Editing a two-helix minibinder against a bacterial glucosaminidase-like protein

The target is a bacterial mannosyl-glycoprotein endo-beta-N-acetylglucosamidase-like domain-containing protein: MTKYILTISRMFAFVPFMAIPSTALIANIGSLNTAPVTSVVETVDELRQQKADAIDTYFRERSMPLHGTGMTFVLVAEKYGLDWRLLPAIGIRESSGGKAACGYNPFGWGSCKLSNFKSYEQAIESLGKNLGGANPNTARYYAGKSTMEKLYYYNGTVLPTYPDEVLAIMKKIETDMN

The starting binder has 65 residues: MTEEEKKRIVKILFRLEKIIAELYKILAEGNPSPEEEEKIERRLSRLLRRVKFLIQMLMADDNNQ

Structure prediction before any mutation:
């Protein structure tokens, strides 16, 4: 539908358009491949990498143990239909990006006694599965719910400010896409 | 956890959510005294903590299954 067209429009919005030999400013648009399928794949991969880099930049600038997991967060969010900023923001709020993690659990979830992950990737996948509504026993709280509703059931029942705190971190992660 | 234990937790969650909704309705519509309001808020706090814990048990069980 319009996703391919919107991608092209966004690229022109970020780079001033110049017509050659016309006087309008055109920068770096003449190199686009003509193959539609190839262009779509390259654009999707570029957006994934931008998101992963934003997440990892946030972690790296703050010396957080979760650095290097940015692409895992992006792919898990795509797999389970989540905002790409949600899961990393929870990890930042709960354990300062892994600094206060219980082993490989950076999400504060269930305390150390309720989960025993063998890697950060396993923890990310598990949280994404639940918040995406793919666990039938918790789907009632997460499947098809807004990010705010998900955060309410995750910790907002105990800490009323929690959803807004996580949303603020999500906005900070997005500003690192500069 | 067994399937029966998970079903029991789900039933408890439904009951807790109904009680919580009734308590919020009293706060919104019932015009409680300041003392009654404080008692309701303390009860809500305990029930909401239990809701979080039970949801987390169900989330954690999925990881171990």
């Amino acid at each position: 539908m319009t996703k391919y067209i919107l991608t092209i429009s966004r690229m022109f919005a970020f780079v001033p358009f110049m017509a050659i030999p016309s006087t309008a400013l055109i920068a770096n648009i003449g190199s686009l491949n003509t193959a539609p399928v190839t262009s779509v794949v390259e654009t999707v991969d570029e957006l994934r990498q931008q998101k992963a880099d934003a997440i990892d930049t946030y972690f790296r600038e703050r010396s957080m143990p979760l650095h290097g997991t940015g692409m895992t967060f992006v792919l898990v969010a795509e797999k389970y239909g989540l905002d790409w900023r949600l899961l990393p923001a929870i990890g930042i709020r709960e354990s300062s990006g892994g600094k206060a993690a219980c082993g490989y659990n950076p999400f504060g979830w269930g305390s150390c006694k309720l989960s025993n992950f063998k890697s950060y990737e396993q923890a990310i996948e598990s949280l994404g599965k639940n918040l995406g509504g793919a666990n039938p026993n918790t789907a009632r709280y997460y499947a098809g719910k807004s990010t705010m509703e998900k955060l309410y059931y995750y910790n907002g029942t105990v800490l009323p400010t929690y959803p807004d705190e996580v949303l603020a971190i999500m906005k900070k992660i997005e500003t690192d896409m500069n | 956890m067994t399937e029966e234990e998970k079903k029991r937790i789900v039933k408890i969650l439904f009951r807790l959510e109904k009680i919580i909704a009734e308590l919020y309705k009293i706060l919104a519509e019932g015009n409680p005294s300041p003392e009654e309001e404080e008692k309701i808020e303390r009860r809500l706090s305990r029930l909401l903590r239990r809701v979080k814990f039970l949801i987390q048990m169900l989330m954690a069980d999925d990881n171990n299954q």

At one end of the site, Leu13, Phe14 and Glu17 on the binder's first helix meet target Arg140 and Tyr141. The second helix runs from target Thr157 and Val158, across a cluster of tyrosines, to a loop region containing Trp109, Leu114 and Phe117. All structures and binding outcomes here come from computation, with nothing measured. Each round is compared with the parent, meaning the best design so far.

Round 1 tries E17D and I55P, and the result is far inferior by the score. No reliable pose emerges. In the parent, Glu17 forms a salt bridge with target Arg140 and a hydrogen bond with Tyr141, while Ile55 lies against target Tyr141, Tyr142 and Tyr153. Proline is the likelier culprit, since it disrupts helices and here replaces a well-packed side chain.

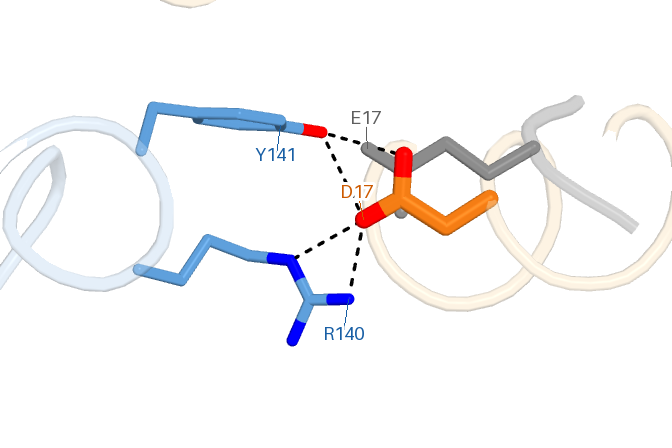
E17D beside target Arg140 and Tyr141, with the old side chain gray, the new one orange and target residues blue. Here and below, any dashes link polar atoms that lie close in one sampled model; the text goes by what most predictions agree on, which may be fewer bonds.

Round 2 pairs E17L with L48F. This too is far inferior, and its placement is uncertain. Leucine cannot reproduce Glu17's salt bridge or hydrogen bond, and phenylalanine may be too bulky where Leu48 rests on target Thr157. Either could be responsible.

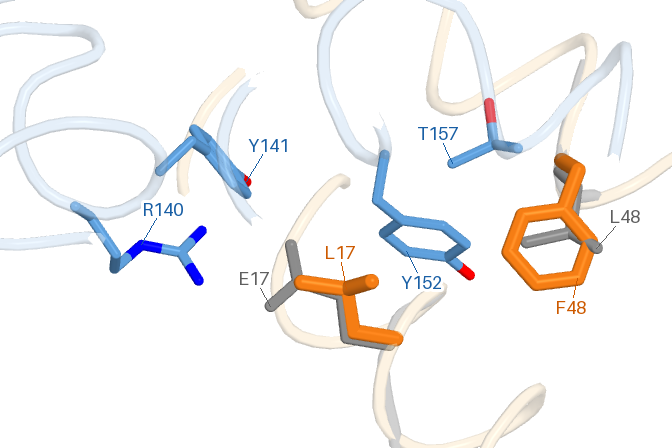
L48F and E17L laid onto the parent's pose, with target Arg140, Tyr141, Tyr152 and Thr157.

Round 3 brings Y24E and A28R, which prove superior by the score and are carried forward. Neither first-helix position holds a steady target contact before or after, so the interface does not explain the gain. Glutamate and arginine four residues apart could stabilize the helix by pairing, though that is conjecture.

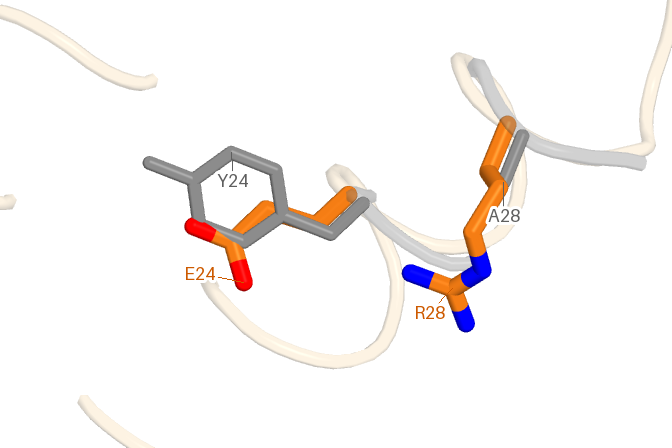
Y24E and A28R, with no target residue near enough to draw.

In round 4, F53E and A60G leave the score about level, so the parent stays. Binder Phe53 only grazes target Leu114, and glutamate loses that touch. Gly60 merely brushes target Trp109 and Leu114, where alanine sat against Leu114. These small nonpolar contacts seem to contribute little.

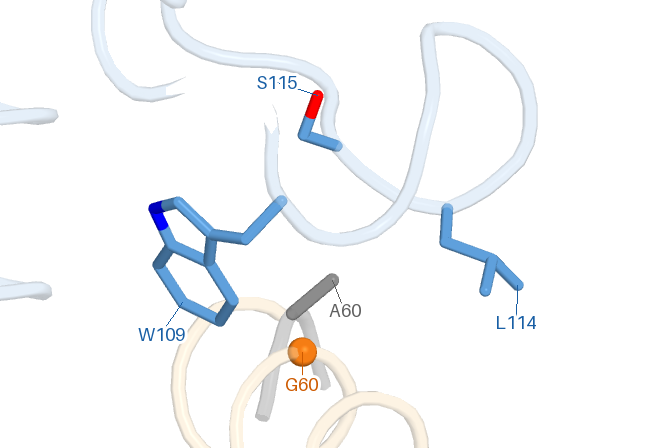
A60G near target Trp109, Leu114 and Ser115.

Round 5 combines V10Y and L58G for a far inferior score. Tyr10 gains packing and a hydrogen bond with target Asn137, which valine hardly reached. Gly58 hydrogen-bonds through its backbone to target Asn135 and Asn137, but loses leucine's packing on Asn137. The extra hydrogen bonds may not repay a lost side chain and a floppier helix.

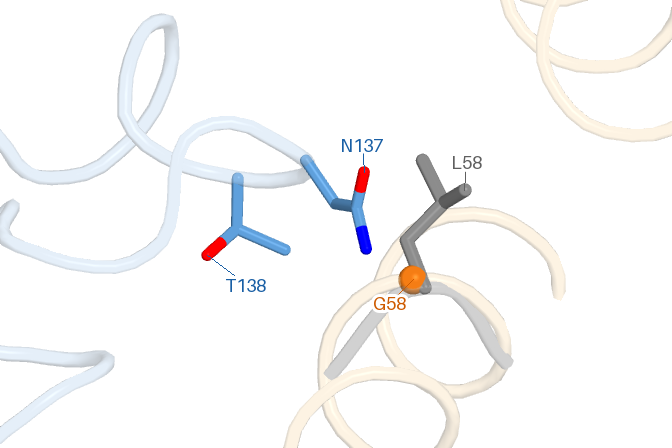
L58G beside target Asn137 and Thr138.

With L13F and F14Y, round 6 comes out far inferior. Binder position 13 still meets target Tyr141, and position 14 still meets Arg140. On the other helix, however, Met59 loses target Thr138, Tyr142 and Tyr154. The larger side chains may change how the whole binder sits.

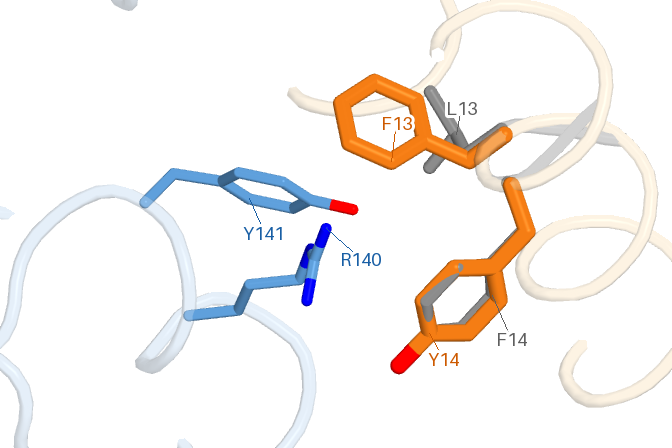
L13F and F14Y with target Arg140 and Tyr141, the old binder laid onto the new pose.

Round 7 introduces A60E and N63A. The pair is superior by the score and joins the parent. Glu60 keeps target Leu114 and also reaches Gly110. Ala63 gives up asparagine's hydrogen bond to target Ser126 but nestles against Trp109 and Leu114 as well as Phe117, a greasy patch that plausibly suits a small nonpolar residue. Binder Asp62 also gains a hydrogen bond to target Asn130, while Gln56 loses one to Gly110. The credit cannot be split between the edits.

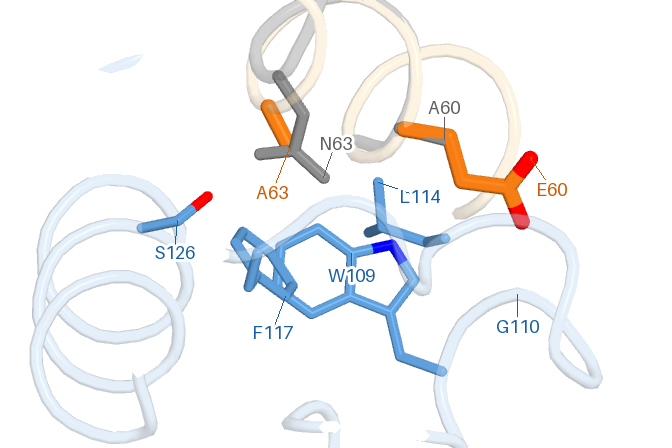
N63A and A60E with target Trp109, Gly110, Leu114, Phe117 and Ser126, the old binder laid onto the new pose.

Round 8, E17Q with E60Q, is inferior by the score. Gln17 hydrogen-bonds to target Arg140 and Tyr153, but the salt bridge and the hydrogen bond to Tyr141 are gone. Gln60 trades target Gly110 for Trp109 and bonds to the Leu114 backbone, while binder Ala63 loses Leu114. Both edits remove a negative charge, and the one facing Arg140 has the clearer role.

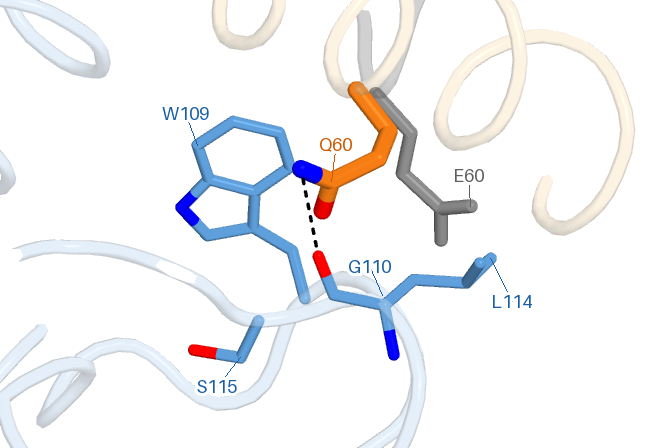
E60Q among target Trp109, Gly110, Leu114 and Ser115.

Round 9 makes F14W and M59K, and scores as far inferior. Trp14 lies on target Arg140 as phenylalanine did. Met59 fits among target Trp109, Asn130, Tyr142 and Tyr154, whereas lysine leaves the tyrosines for Gly110 and the Leu114 backbone. Binder Asp62 also loses its hydrogen bond to target Asn130. This aromatic pocket probably accommodates a charge poorly.

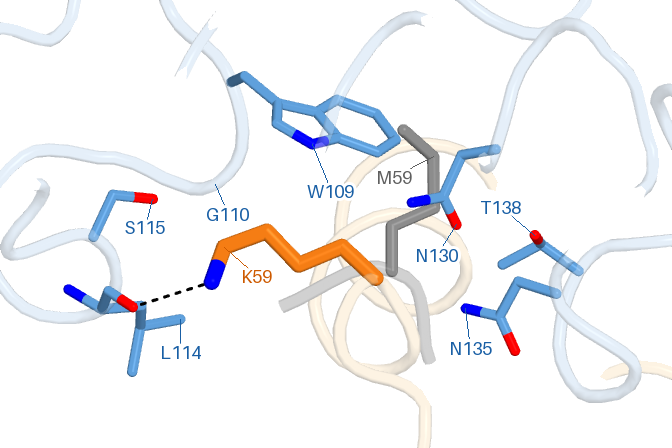
M59K with target Trp109, Gly110, Leu114, Ser115, Asn130, Asn135 and Thr138.

Round 10 shortens two acids with E24D and E60D, giving an inferior score. Asp24 just skims target Ile5, Leu6 and Ser9. Asp60 hydrogen-bonds to target Ser115 but no longer reaches Gly110, and binder Ala63 again loses Leu114. Shorter reach may matter, as may aspartate's weaker preference for helices.

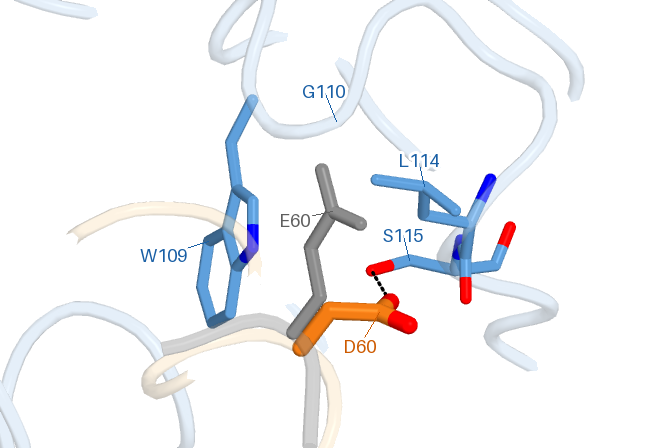
E60D near target Trp109, Gly110, Leu114 and Ser115.

R49Q and A63V, in round 11, are also inferior to the parent. Gln49 keeps arginine's contact with target Val158. Val63 retains target Trp109 and Phe117 but loses Leu114. Branched valine may fit this patch less well than alanine, although the lost charge at 49 could also count.

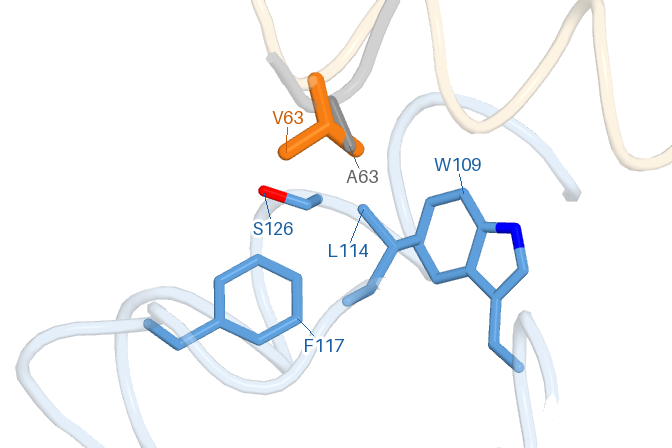
A63V with target Trp109, Leu114, Phe117 and Ser126.

Round 12 tests E17D with I19E. By the score it is superior, and it becomes the parent. Asp17 preserves the salt bridge to target Arg140 and the hydrogen bond and packing with Tyr141. Binder position 19 has no lasting target contact either way, so the contacts leave the gain unexplained. Since aspartate works here, proline looks more responsible for round 1.

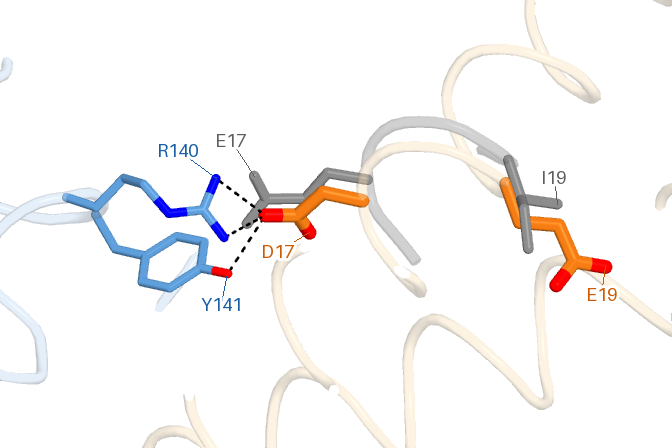
E17D and I19E, with target Arg140 and Tyr141.

For round 13 the edits are L13M and K52E, and the score is far inferior. Met13 stays on target Tyr141. Glu52 still lies against target Asn155 and Val158, but swaps lysine's hydrogen bond to Asn155 for one to Thr157, while binder Leu48 loses its backbone bond to Thr157. Reversing the charge may upset this network, though the edit at 13 remains a suspect.

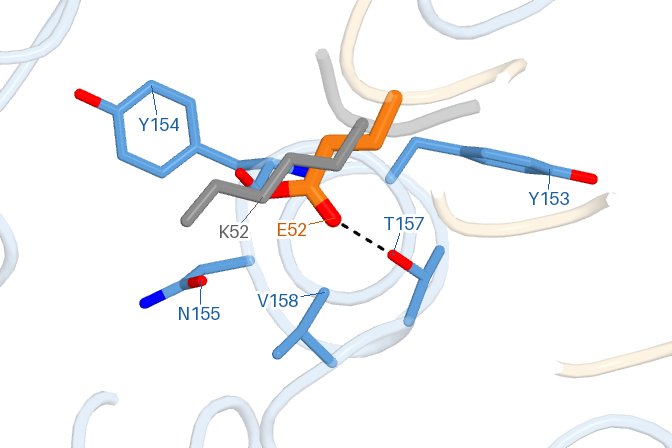
K52E with target Tyr153, Tyr154, Asn155, Thr157 and Val158.

Round 14 applies D17L and E41A, with a far inferior result. Leu17 touches target Tyr141 but has neither the hydrogen bond to it nor the salt bridge to Arg140. On the second helix, Ala41 loses only a faint contact with target Thr2 and Lys3. Together with rounds 2 and 8, this points to a need for an acid at 17.

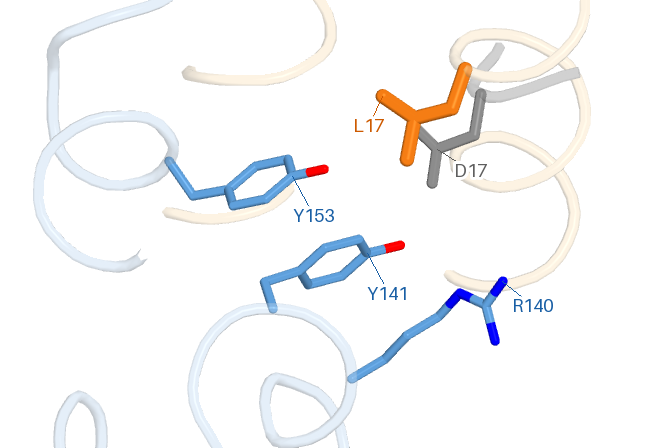
D17L beside target Arg140, Tyr141 and Tyr153.

In round 15, L13I plus E41F is far inferior by the score. Ile13 keeps target Tyr141, and Phe41 makes no steady contact. Yet binder Leu48 loses its bond to target Thr157, Arg49 loses Val158 and Ile55 loses Tyr153. Branching at 13 might displace the second helix, but position 41 also loses its acid in both this round and the previous one.

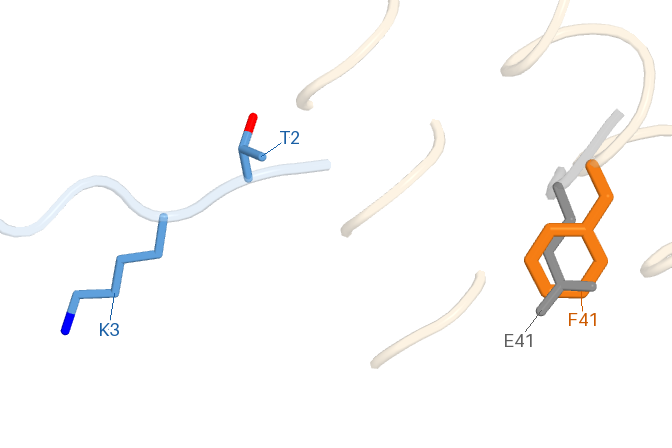
E41F near target Thr2 and Lys3.

Round 16 makes D17E and M59E. The variant is far inferior. Glu17 has the same contacts as aspartate and served in earlier parents, so suspicion falls on Glu59, which hydrogen-bonds to target Tyr142 but loses Tyr154. The binder shifts, and its Lys52 and Ile55 lose their links to target Asn155 and Tyr142, respectively. The pocket appears to dislike either charge.

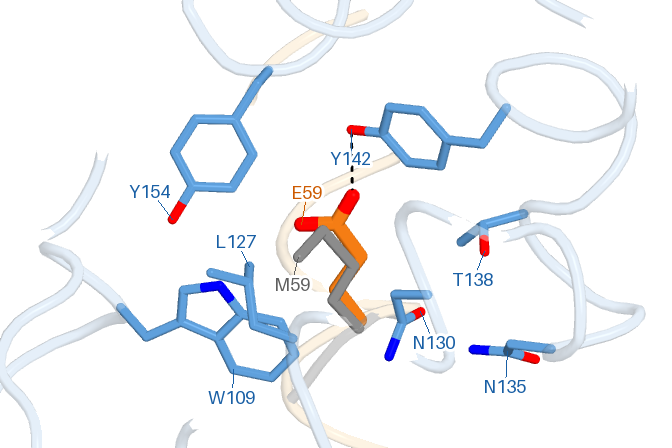
M59E with target Trp109, Leu127, Asn130, Asn135, Thr138, Tyr142 and Tyr154.

Round 17 puts in L13K and L44T, which score as inferior. Lys13 stays against target Tyr141 and adds a hydrogen bond to the Asn137 backbone, while binder position 44 remains without a steady contact. Binder Phe14 loses target Arg140, and Leu48 gains Tyr152 and Tyr153 but loses its Thr157 bond. Once more, a change at 13 accompanies rearrangement elsewhere.

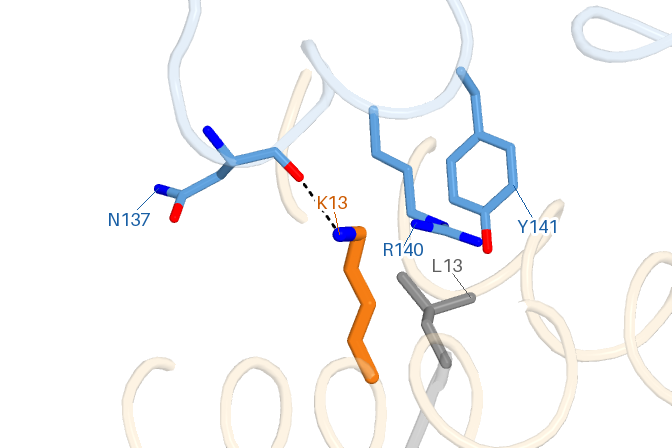
L13K with target Asn137, Arg140 and Tyr141.

Round 18, E37D with R49K, is about even by the score, and the parent is kept. Asp37 drops a marginal contact with target Lys3, and Lys49 rests on target Val158 as arginine did. Either long basic side chain seems adequate there.

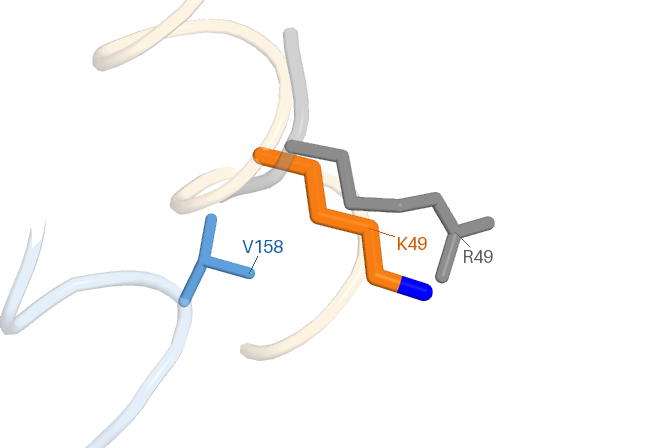
R49K against target Val158.

The best design is the one from round 12, carrying E17D, I19E, Y24E, A28R, A60E and N63A. It is far superior to the start by the score, and its predicted interface is confident: MTEEEKKRIVKILFRLDKEIAELEKILREGNPSPEEEEKIERRLSRLLRRVKFLIQMLMEDDANQ

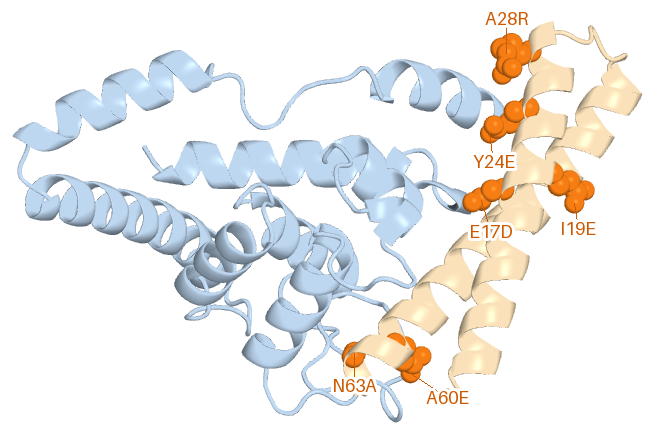
The final complex, with the target pale blue, the binder pale orange and side chains that differ from the start as orange spheres.

Because edits came in pairs, preferences at single positions are inferences. On the first helix, the predictions favor an acid at 17 to engage target Arg140 and Tyr141, flanked by Leu13 and Phe14. Every variant replacing either flanking residue fares worse, even when its own contact survives.

On the second helix, they favor nonpolar Ile55 and Met59 against the target's tyrosines and Trp109, Leu58 on target Asn137, and Leu48 and Lys52 along target Asn155, Thr157 and Val158. Near the tip, they favor small Ala63 against target Trp109 and Phe117, and Glu60, which in the final model hydrogen-bonds to target Ser111 and Ser115. Binder Asp62, never edited, pairs with target Lys129. Away from the interface, charged residues at binder positions 19, 24 and 28 accompany predicted gains.

The predictions argue against proline at 55, glycine at 58, either charge at 59, an acid at 52 and a neutral residue at 17. New hydrogen bonds appear in several inferior variants, so they are a poor reason to give up existing packing or the salt bridge to target Arg140.